# A nanobody against a firefly lipocalin-like protein

The binder covered a mixed surface of helices, strands and loops on a lipocalin/cytosolic fatty-acid binding domain-containing protein from Photinus pyralis. Nonpolar side chains lay beside charged ones there, and loops offered backbone groups for hydrogen bonding. All structures and binding effects described here were computed, with no experimental measurement behind them.

Target sequence: MVQITGKYKLQKCENASEFTNAIGVPAHADKLSDPGLEVNVTLDGKVYTFDYGFTRFRVMLDQEWIEPLIACPVKLKNTAKLDGNTLTVSTTADDGRYGTRVYDFTQKGFVQTLTVMNVTAKRHFARVN

Starting nanobody sequence: QVQLQESGGGLVQAGGSLRLSCAASGYISSIESRGWYRQAPGKEREFVAAISWDGSTDYADSVKGRFTISRDNAKNTVYLQMNSLKPEDTAVYYCAAGVFRSLGIGYWGQGTQVTVSS

This is the structural model for those sequences.
Amino acid sequence: MVQITGKYKLQKCENASEFTNAIGVPAHADKLSDPGLEVNVTLDGKVYTFDYGFTRFRVMLDQEWIEPLIACPVKLKNTAKLDGNTLTVSTTADDGRYGTRVYDFTQKGFVQTLTVMNVTAKRHFARVN
Amino acid sequence: QVQLQESGGGLVQAGGSLRLSCAASGYISSIESRGWYRQAPGKEREFVAAISWDGSTDYADSVKGRFTISRDNAKNTVYLQMNSLKPEDTAVYYCAAGVFRSLGIGYWGQGTQVTVSS
Repeated sequence: MVQITGKYKLQKCENASEFTNAIGVPAHADKLSDPGLEVNVTLDGKVYTFDYGFTRFRVMLDQEWIEPLIACPVKLKNTAKLDGNTLTVSTTADDGRYGTRVYDFTQKGFVQTLTVMNVTAKRHFARVN
Repeated sequence: QVQLQESGGGLVQAGGSLRLSCAASGYISSIESRGWYRQAPGKEREFVAAISWDGSTDYADSVKGRFTISRDNAKNTVYLQMNSLKPEDTAVYYCAAGVFRSLGIGYWGQGTQVTVSS
């Protein structure tokens, strides 16, 4: 079992422009792909916190939670499952769209695969000691 | 695409007050949250306060009851009112704007120094 908690730094991003357009924030594609982005992942009980410094995103295992979006006035209904070293956040939007955020962890980092409908982006994070 | 500018930092005696401001410009219509963070020498940057699009607020335990975050949407500005300041509050204070929290899309300001003398 790979230890998921720790610090990571974004190394590269694939398909950022198309993906940010699909989720309603095309003006911010450069931030999705910013190689200076760091995240600290912590665990408390069944809640993983992804702390980007300027904001936090909590992933709650074994429960459903709502994620409001401002850029597109849509509410996201999320569930999450950890299977081995793969954390999957499954999302349905109240406008009928769906997507996933899949985090494949290894000793060296993780690959985040982002999907909305038929649009996919990937972000490659390296573990920082 | 978003620029954040802090102001209002400075030197103040313990027990005093300061008000920090953070003006946002650029493509601001998608900002979900605004917040304040601080970093003291030799320490990691830590959360201070946040205000979400719907007006809800959150504070670090160390500042509850002393600090108040507020906003003026007409000026695209958030404020941090800091009362009953202590030497432990000495830090560079950064404002931040989250555009898409789950993906870590957001912006930092350049920081403003707050120094609380005993």

Residues are numbered sequentially along each chain, without an antibody numbering scheme. In the starting model, the binder's CDR3 loop reached the target's Ile23, Leu32, Phe57 and Leu69. CDR1 met the target's His28 and Ile70, CDR2 also touched Ile70, and the framework residues Tyr37 and Trp108 covered the target's Gly53 and Phe54. Each trial was made from the best design so far, called the reference, and compared with it.

## CDR3 and a neighboring CDR1 position

Trial 1 combined S33Q in CDR1 with V99R in CDR3, and computed binding went down sharply. The binder's Ser33 had grazed the target's Thr55, while Val99 had rested against the target's His28. The variant had no reliable pose. Longer side chains may have crowded the interface, but neither replacement could be blamed individually.

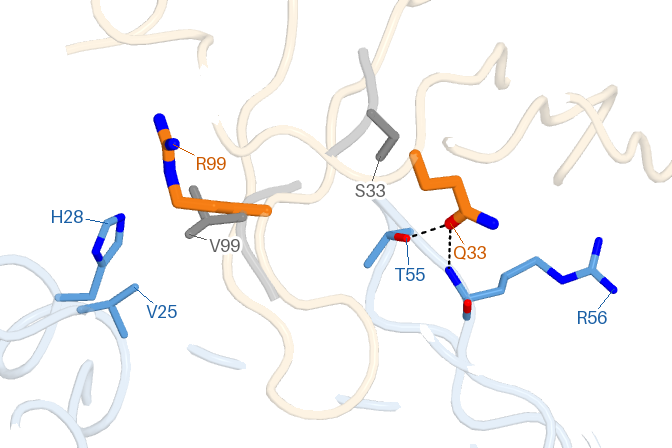
V99R and S33Q near the target's Val25, His28, Thr55 and Arg56, with old side chains in gray, new ones in orange and target residues in blue. Here and below, any dashes link polar atoms that lie close in one sampled model; the discussion ignores those that don't recur across predictions.

Trial 2 paired A97G with L103Q, both in CDR3, and lowered computed binding. Position 97 only brushed the target's Phe54 before and after. The binder's Leu103 had packed against the target's Leu32 and Leu114. Glutamine lost Leu32, kept Leu114 and the backbone hydrogen bond to the target's Arg123, and added hydrogen bonds to the target's Gln112 and Arg123.

Elsewhere, the binder's Phe100 moved from the target's Val25 and Leu69 toward Ile70, which the binder's Trp53 released. The new hydrogen bonds apparently did not offset this rearrangement, which either replacement could have caused.

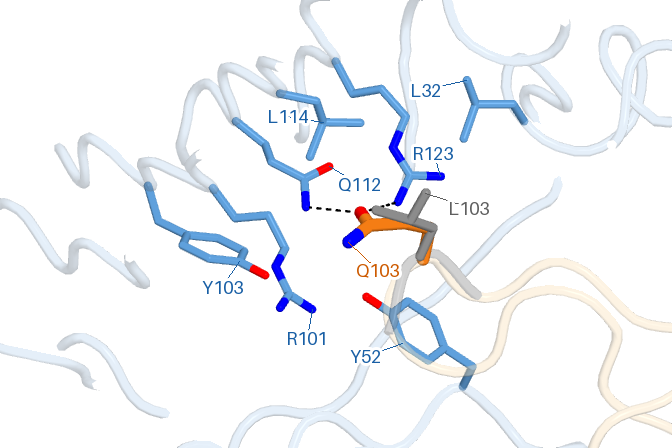
L103Q among the target's Leu32, Gln112, Leu114 and Arg123.

With G104Y in CDR3, trial 3 sent computed binding far down. The binder's Gly104 had lain just within reach of the target's Leu37, Tyr52 and Phe54, and the tyrosine variant could not be placed with confidence. Glycine takes little room and permits unusual backbone angles, and either property may have mattered.

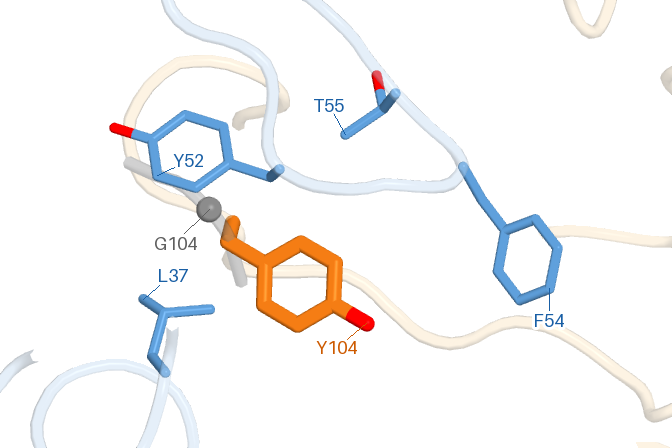
G104Y beside the target's Leu37, Tyr52, Phe54 and Thr55.

Trial 4 made the CDR3 replacement F100P, and computed binding fell. The binder's Phe100 had occupied a nonpolar patch formed by the target's Ile23, Val25 and Leu69. With proline, the pose was uncertain. Proline restricts the backbone and lacks an amide hydrogen, so it may have distorted the loop. The starting design remained the reference.

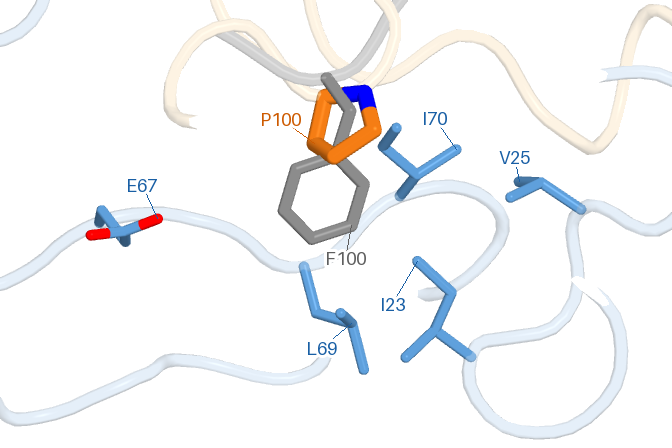
F100P near the target's Ile23, Val25 and Leu69.

## CDR1 and CDR2

In trial 5, the CDR1 replacement Y27S raised computed binding. The binder's Tyr27 had packed on the target's Ala27 and His28, whereas serine hardly reached them. Reduced contact did not itself explain the gain, although a smaller side chain may have let nearby groups settle more comfortably. Y27S was carried forward in the new reference.

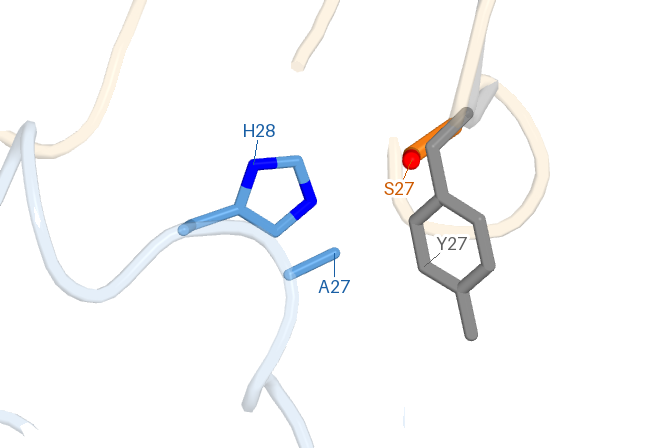
Y27S next to the target's Ala27 and His28.

Trial 6 introduced W53L in CDR2, and computed binding went down. The binder's Trp53 had leaned on the target's Ile70, but leucine made no lasting contact. A backbone hydrogen bond between the binder's Gln1 and the target's Ala27 also disappeared. Although leucine is hydrophobic, it probably lacked the reach of the broad indole ring.

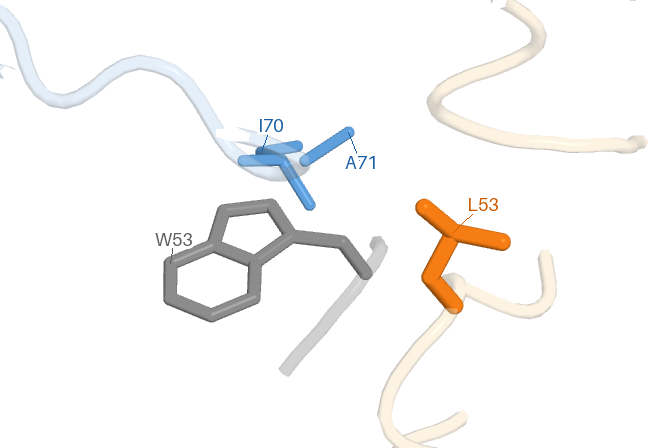
W53L near the target's Ile70 and Ala71.

## The later residues of CDR3

Trial 7 joined G104N and G106S, with a large drop in computed binding. Both binder glycines had skimmed the target's Phe54, and Gly106 had also been near the target's Lys31. No dependable pose emerged. Even modest polar side chains may have been hard to accommodate, though their separate effects were unknown.

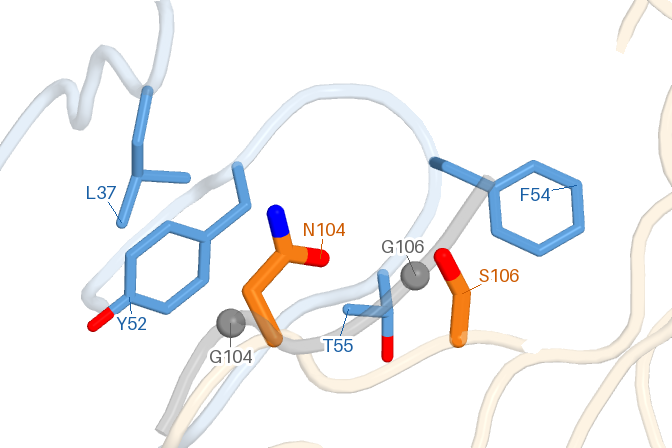
G104N and G106S, with the target's Leu37, Tyr52, Phe54 and Thr55.

For S102F with G104W in trial 8, computed binding went down steeply. The binder's Ser102 had packed on the target's Phe57 and hydrogen-bonded to the target's Glu67 and Arg101. The variant's placement was unreliable. Phenylalanine removed the hydroxyl, but tryptophan in place of Gly104 might have been enough to cause the loss.

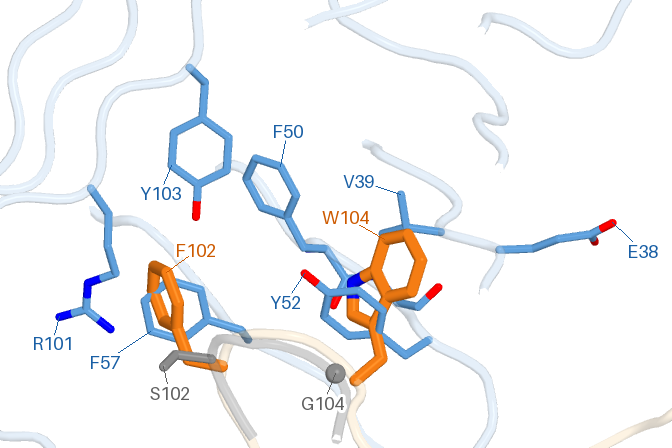
S102F and G104W laid onto the earlier design's pose, with target residues including Tyr52, Phe57 and Arg101.

Trial 9 coupled L103R with G104W, and computed binding again fell a long way. Leucine's packing on the target's Leu32 and Leu114 gave way to an unresolved pose. Arginine would bring positive charge near the target's Arg101 and Arg123, a plausible penalty, but the accompanying tryptophan prevented a separate verdict.

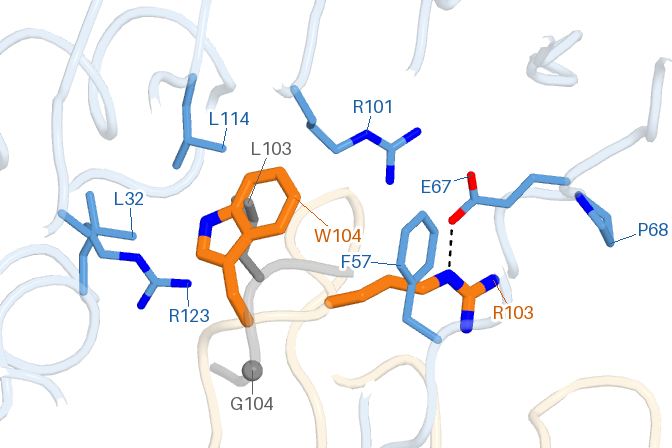
L103R and G104W, with the target's Leu32, Arg101, Leu114 and Arg123.

Trial 10 repeated G104Y, now on the reference containing Ser27, and computed binding dropped heavily. Glycine's light touch on the target's Leu37, Tyr52 and Phe54 was again replaced by an uncertain pose. The CDR1 change had evidently not made this site more tolerant.

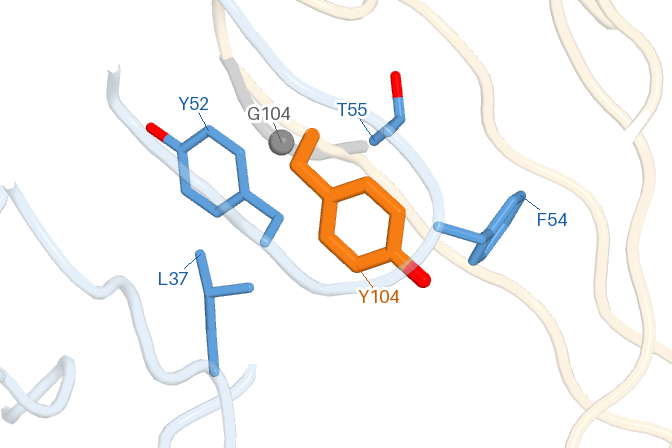
G104Y in the Ser27 background, beside the target's Leu37, Tyr52, Phe54 and Thr55.

I105W, in trial 11, brought computed binding far down. The binder's Ile105 had fitted against the target's His28 and Leu32, while the tryptophan variant found no convincing pose. The site probably suited a compact aliphatic group better than a large, rigid ring.

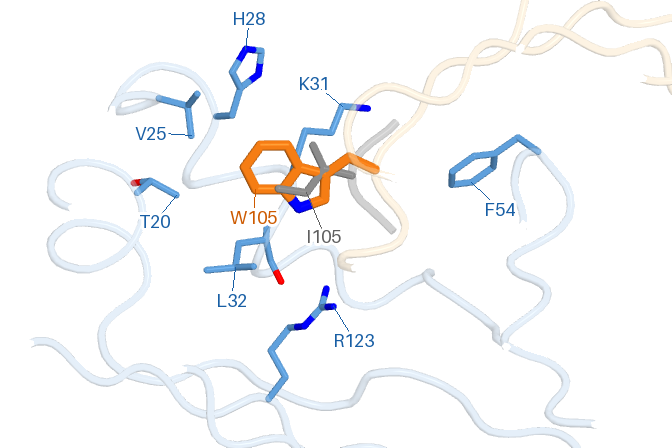
I105W among the target's His28, Lys31, Leu32 and Phe54.

## Around the target's Thr55 and His28

Trial 12 tested S33A in CDR1, and computed binding declined. The binder's Ser33 had lightly touched the target's Phe54 and Thr55, and alanine had no persistent contact. Such faint contacts explained little. The hydroxyl may have helped to organize the binder's own loops.

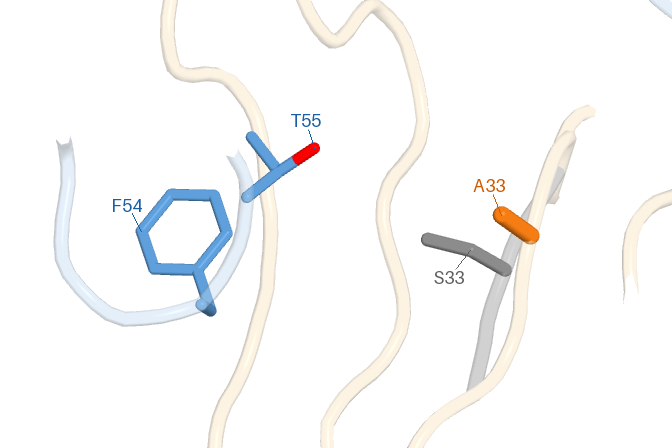
S33A near the target's Phe54 and Thr55.

Trial 13 placed Y107K in CDR3, and computed binding went down by a wide margin. The binder's Tyr107 had hydrogen-bonded to the target's His28 and packed on both His28 and Lys31. Lysine scarcely touched His28, and the pose shifted.

The binder's Glu32 and the backbone of Gly98 gained hydrogen bonds to His28, but the binder's Gln1 and Tyr37 lost theirs to the target's Ala27 and Gly53, respectively. Losing the ring and adding positive charge near the target's Lys31 may both have hurt. The Y27S design stayed the reference.

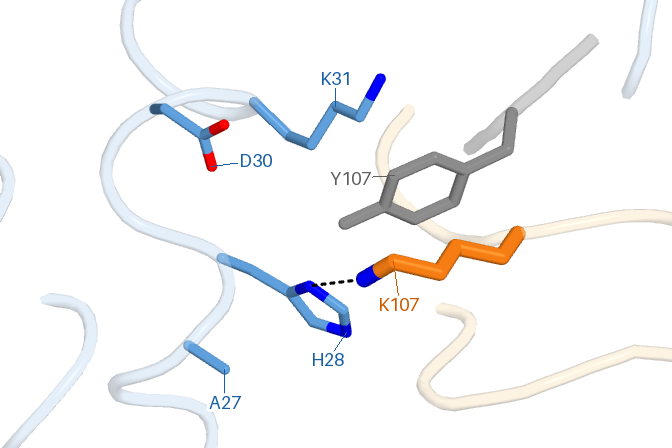
Y107K beside the target's Ala27, His28, Asp30 and Lys31.

## The middle of CDR3

Trial 14 combined F100V with L103D, and computed binding went up. Valine retained phenylalanine's packing on the target's Val25 and Leu69, though not Ile23. Aspartate gave up the target's Leu114, kept Leu32 and the backbone hydrogen bond to Arg123, and formed a salt bridge with the target's Arg101.

The binder's Ser102 gained packing on that arginine but lost its hydrogen bond to the target's Glu67, against which the binder's own Arg101 now packed. The binder's Tyr37 lost its bond to the target's Phe54 backbone. Charge complementarity, which neither glutamine nor arginine had offered at position 103, was a plausible source of the gain, but neither replacement was tested alone. Both entered the reference.

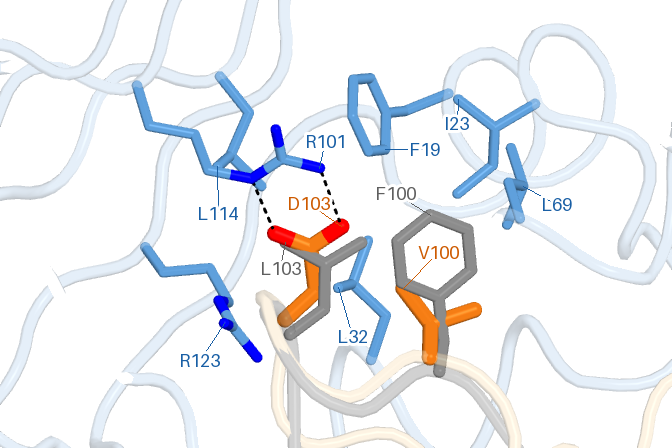
L103D and F100V, with the target's Ile23, Leu32, Leu69, Arg101 and Arg123.

G98T and S102G together, in trial 15, raised computed binding. The binder's Gly98 had barely met the target's Phe54 and Thr55, whereas threonine hydrogen-bonded to the Phe54 backbone and packed on Thr55. Position 102 lost serine's contacts with the target's Phe57 and Arg101, but as glycine it made a backbone hydrogen bond to the target's Glu67.

The binder's Tyr37 regained its bond to Phe54, the binder's Arg101 moved from the target's Glu67 to Arg56, and the binder's Asp103 left the target's Leu32. Threonine may have anchored the loop while glycine let it adjust, although their contributions were not separated. Both replacements were kept.

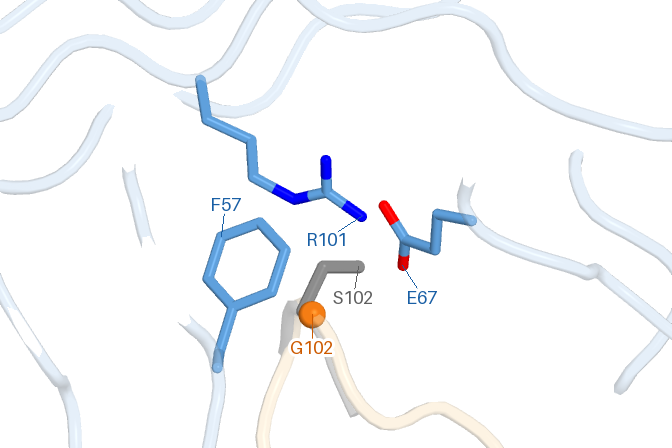
S102G near the target's Phe57, Glu67 and Arg101.

Trial 16 made the replacement G104M, and computed binding went down sharply. The binder's Gly104 had still been only grazing the target's Leu37, Tyr52 and Phe54, and methionine left no trustworthy pose. Even a flexible side chain seemed unsuitable, consistent with a need for glycine's small size or backbone freedom.

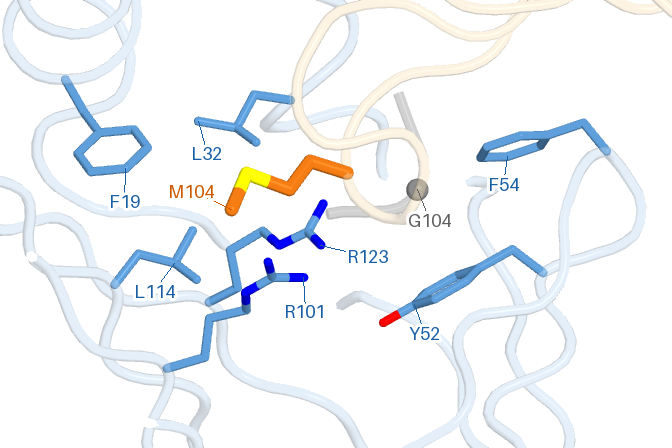
G104M among the target's Leu32, Tyr52, Phe54 and Arg101.

## The interface as a whole

The best design came from trial 15 and carried Y27S, G98T, F100V, S102G and L103D. Its computed binding was far above that of the start, and its interface was predicted with confidence.

Final nanobody sequence: QVQLQESGGGLVQAGGSLRLSCAASGSISSIESRGWYRQAPGKEREFVAAISWDGSTDYADSVKGRFTISRDNAKNTVYLQMNSLKPEDTAVYYCAATVVRGDGIGYWGQGTQVTVSS

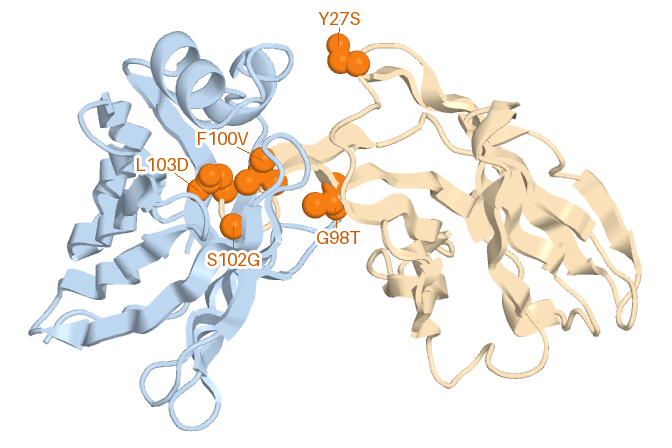
The whole final complex, with the target in pale blue, the binder in pale orange and side chains that differ from the start as orange spheres.

Around the target's His28, the predictions favored a small serine at binder position 27, a compact hydrophobe at 105 and a hydrogen-bonding aromatic tyrosine at 107. They also favored keeping the binder's Trp53 against the target's Ile70 and Ser33 near the target's Thr55. The binder's Val99 on the target's His28, and Tyr37 and Trp108 on the target's Gly53 and Phe54, remained in the interface, though none was varied alone.

Within CDR3, the favored replacements came in pairs. One placed nonpolar Val100 against the target's Val25 and Leu69, with acidic Asp103 beside the target's Arg101. The other offered the Thr98 hydroxyl to the target's Phe54 backbone and the Gly102 backbone to the target's Glu67.

Above all, the predictions favored glycine at binder position 104, since every variant with a side chain there lost much of its computed binding. They also argued against proline at 100, tryptophan at 105 and lysine at 107.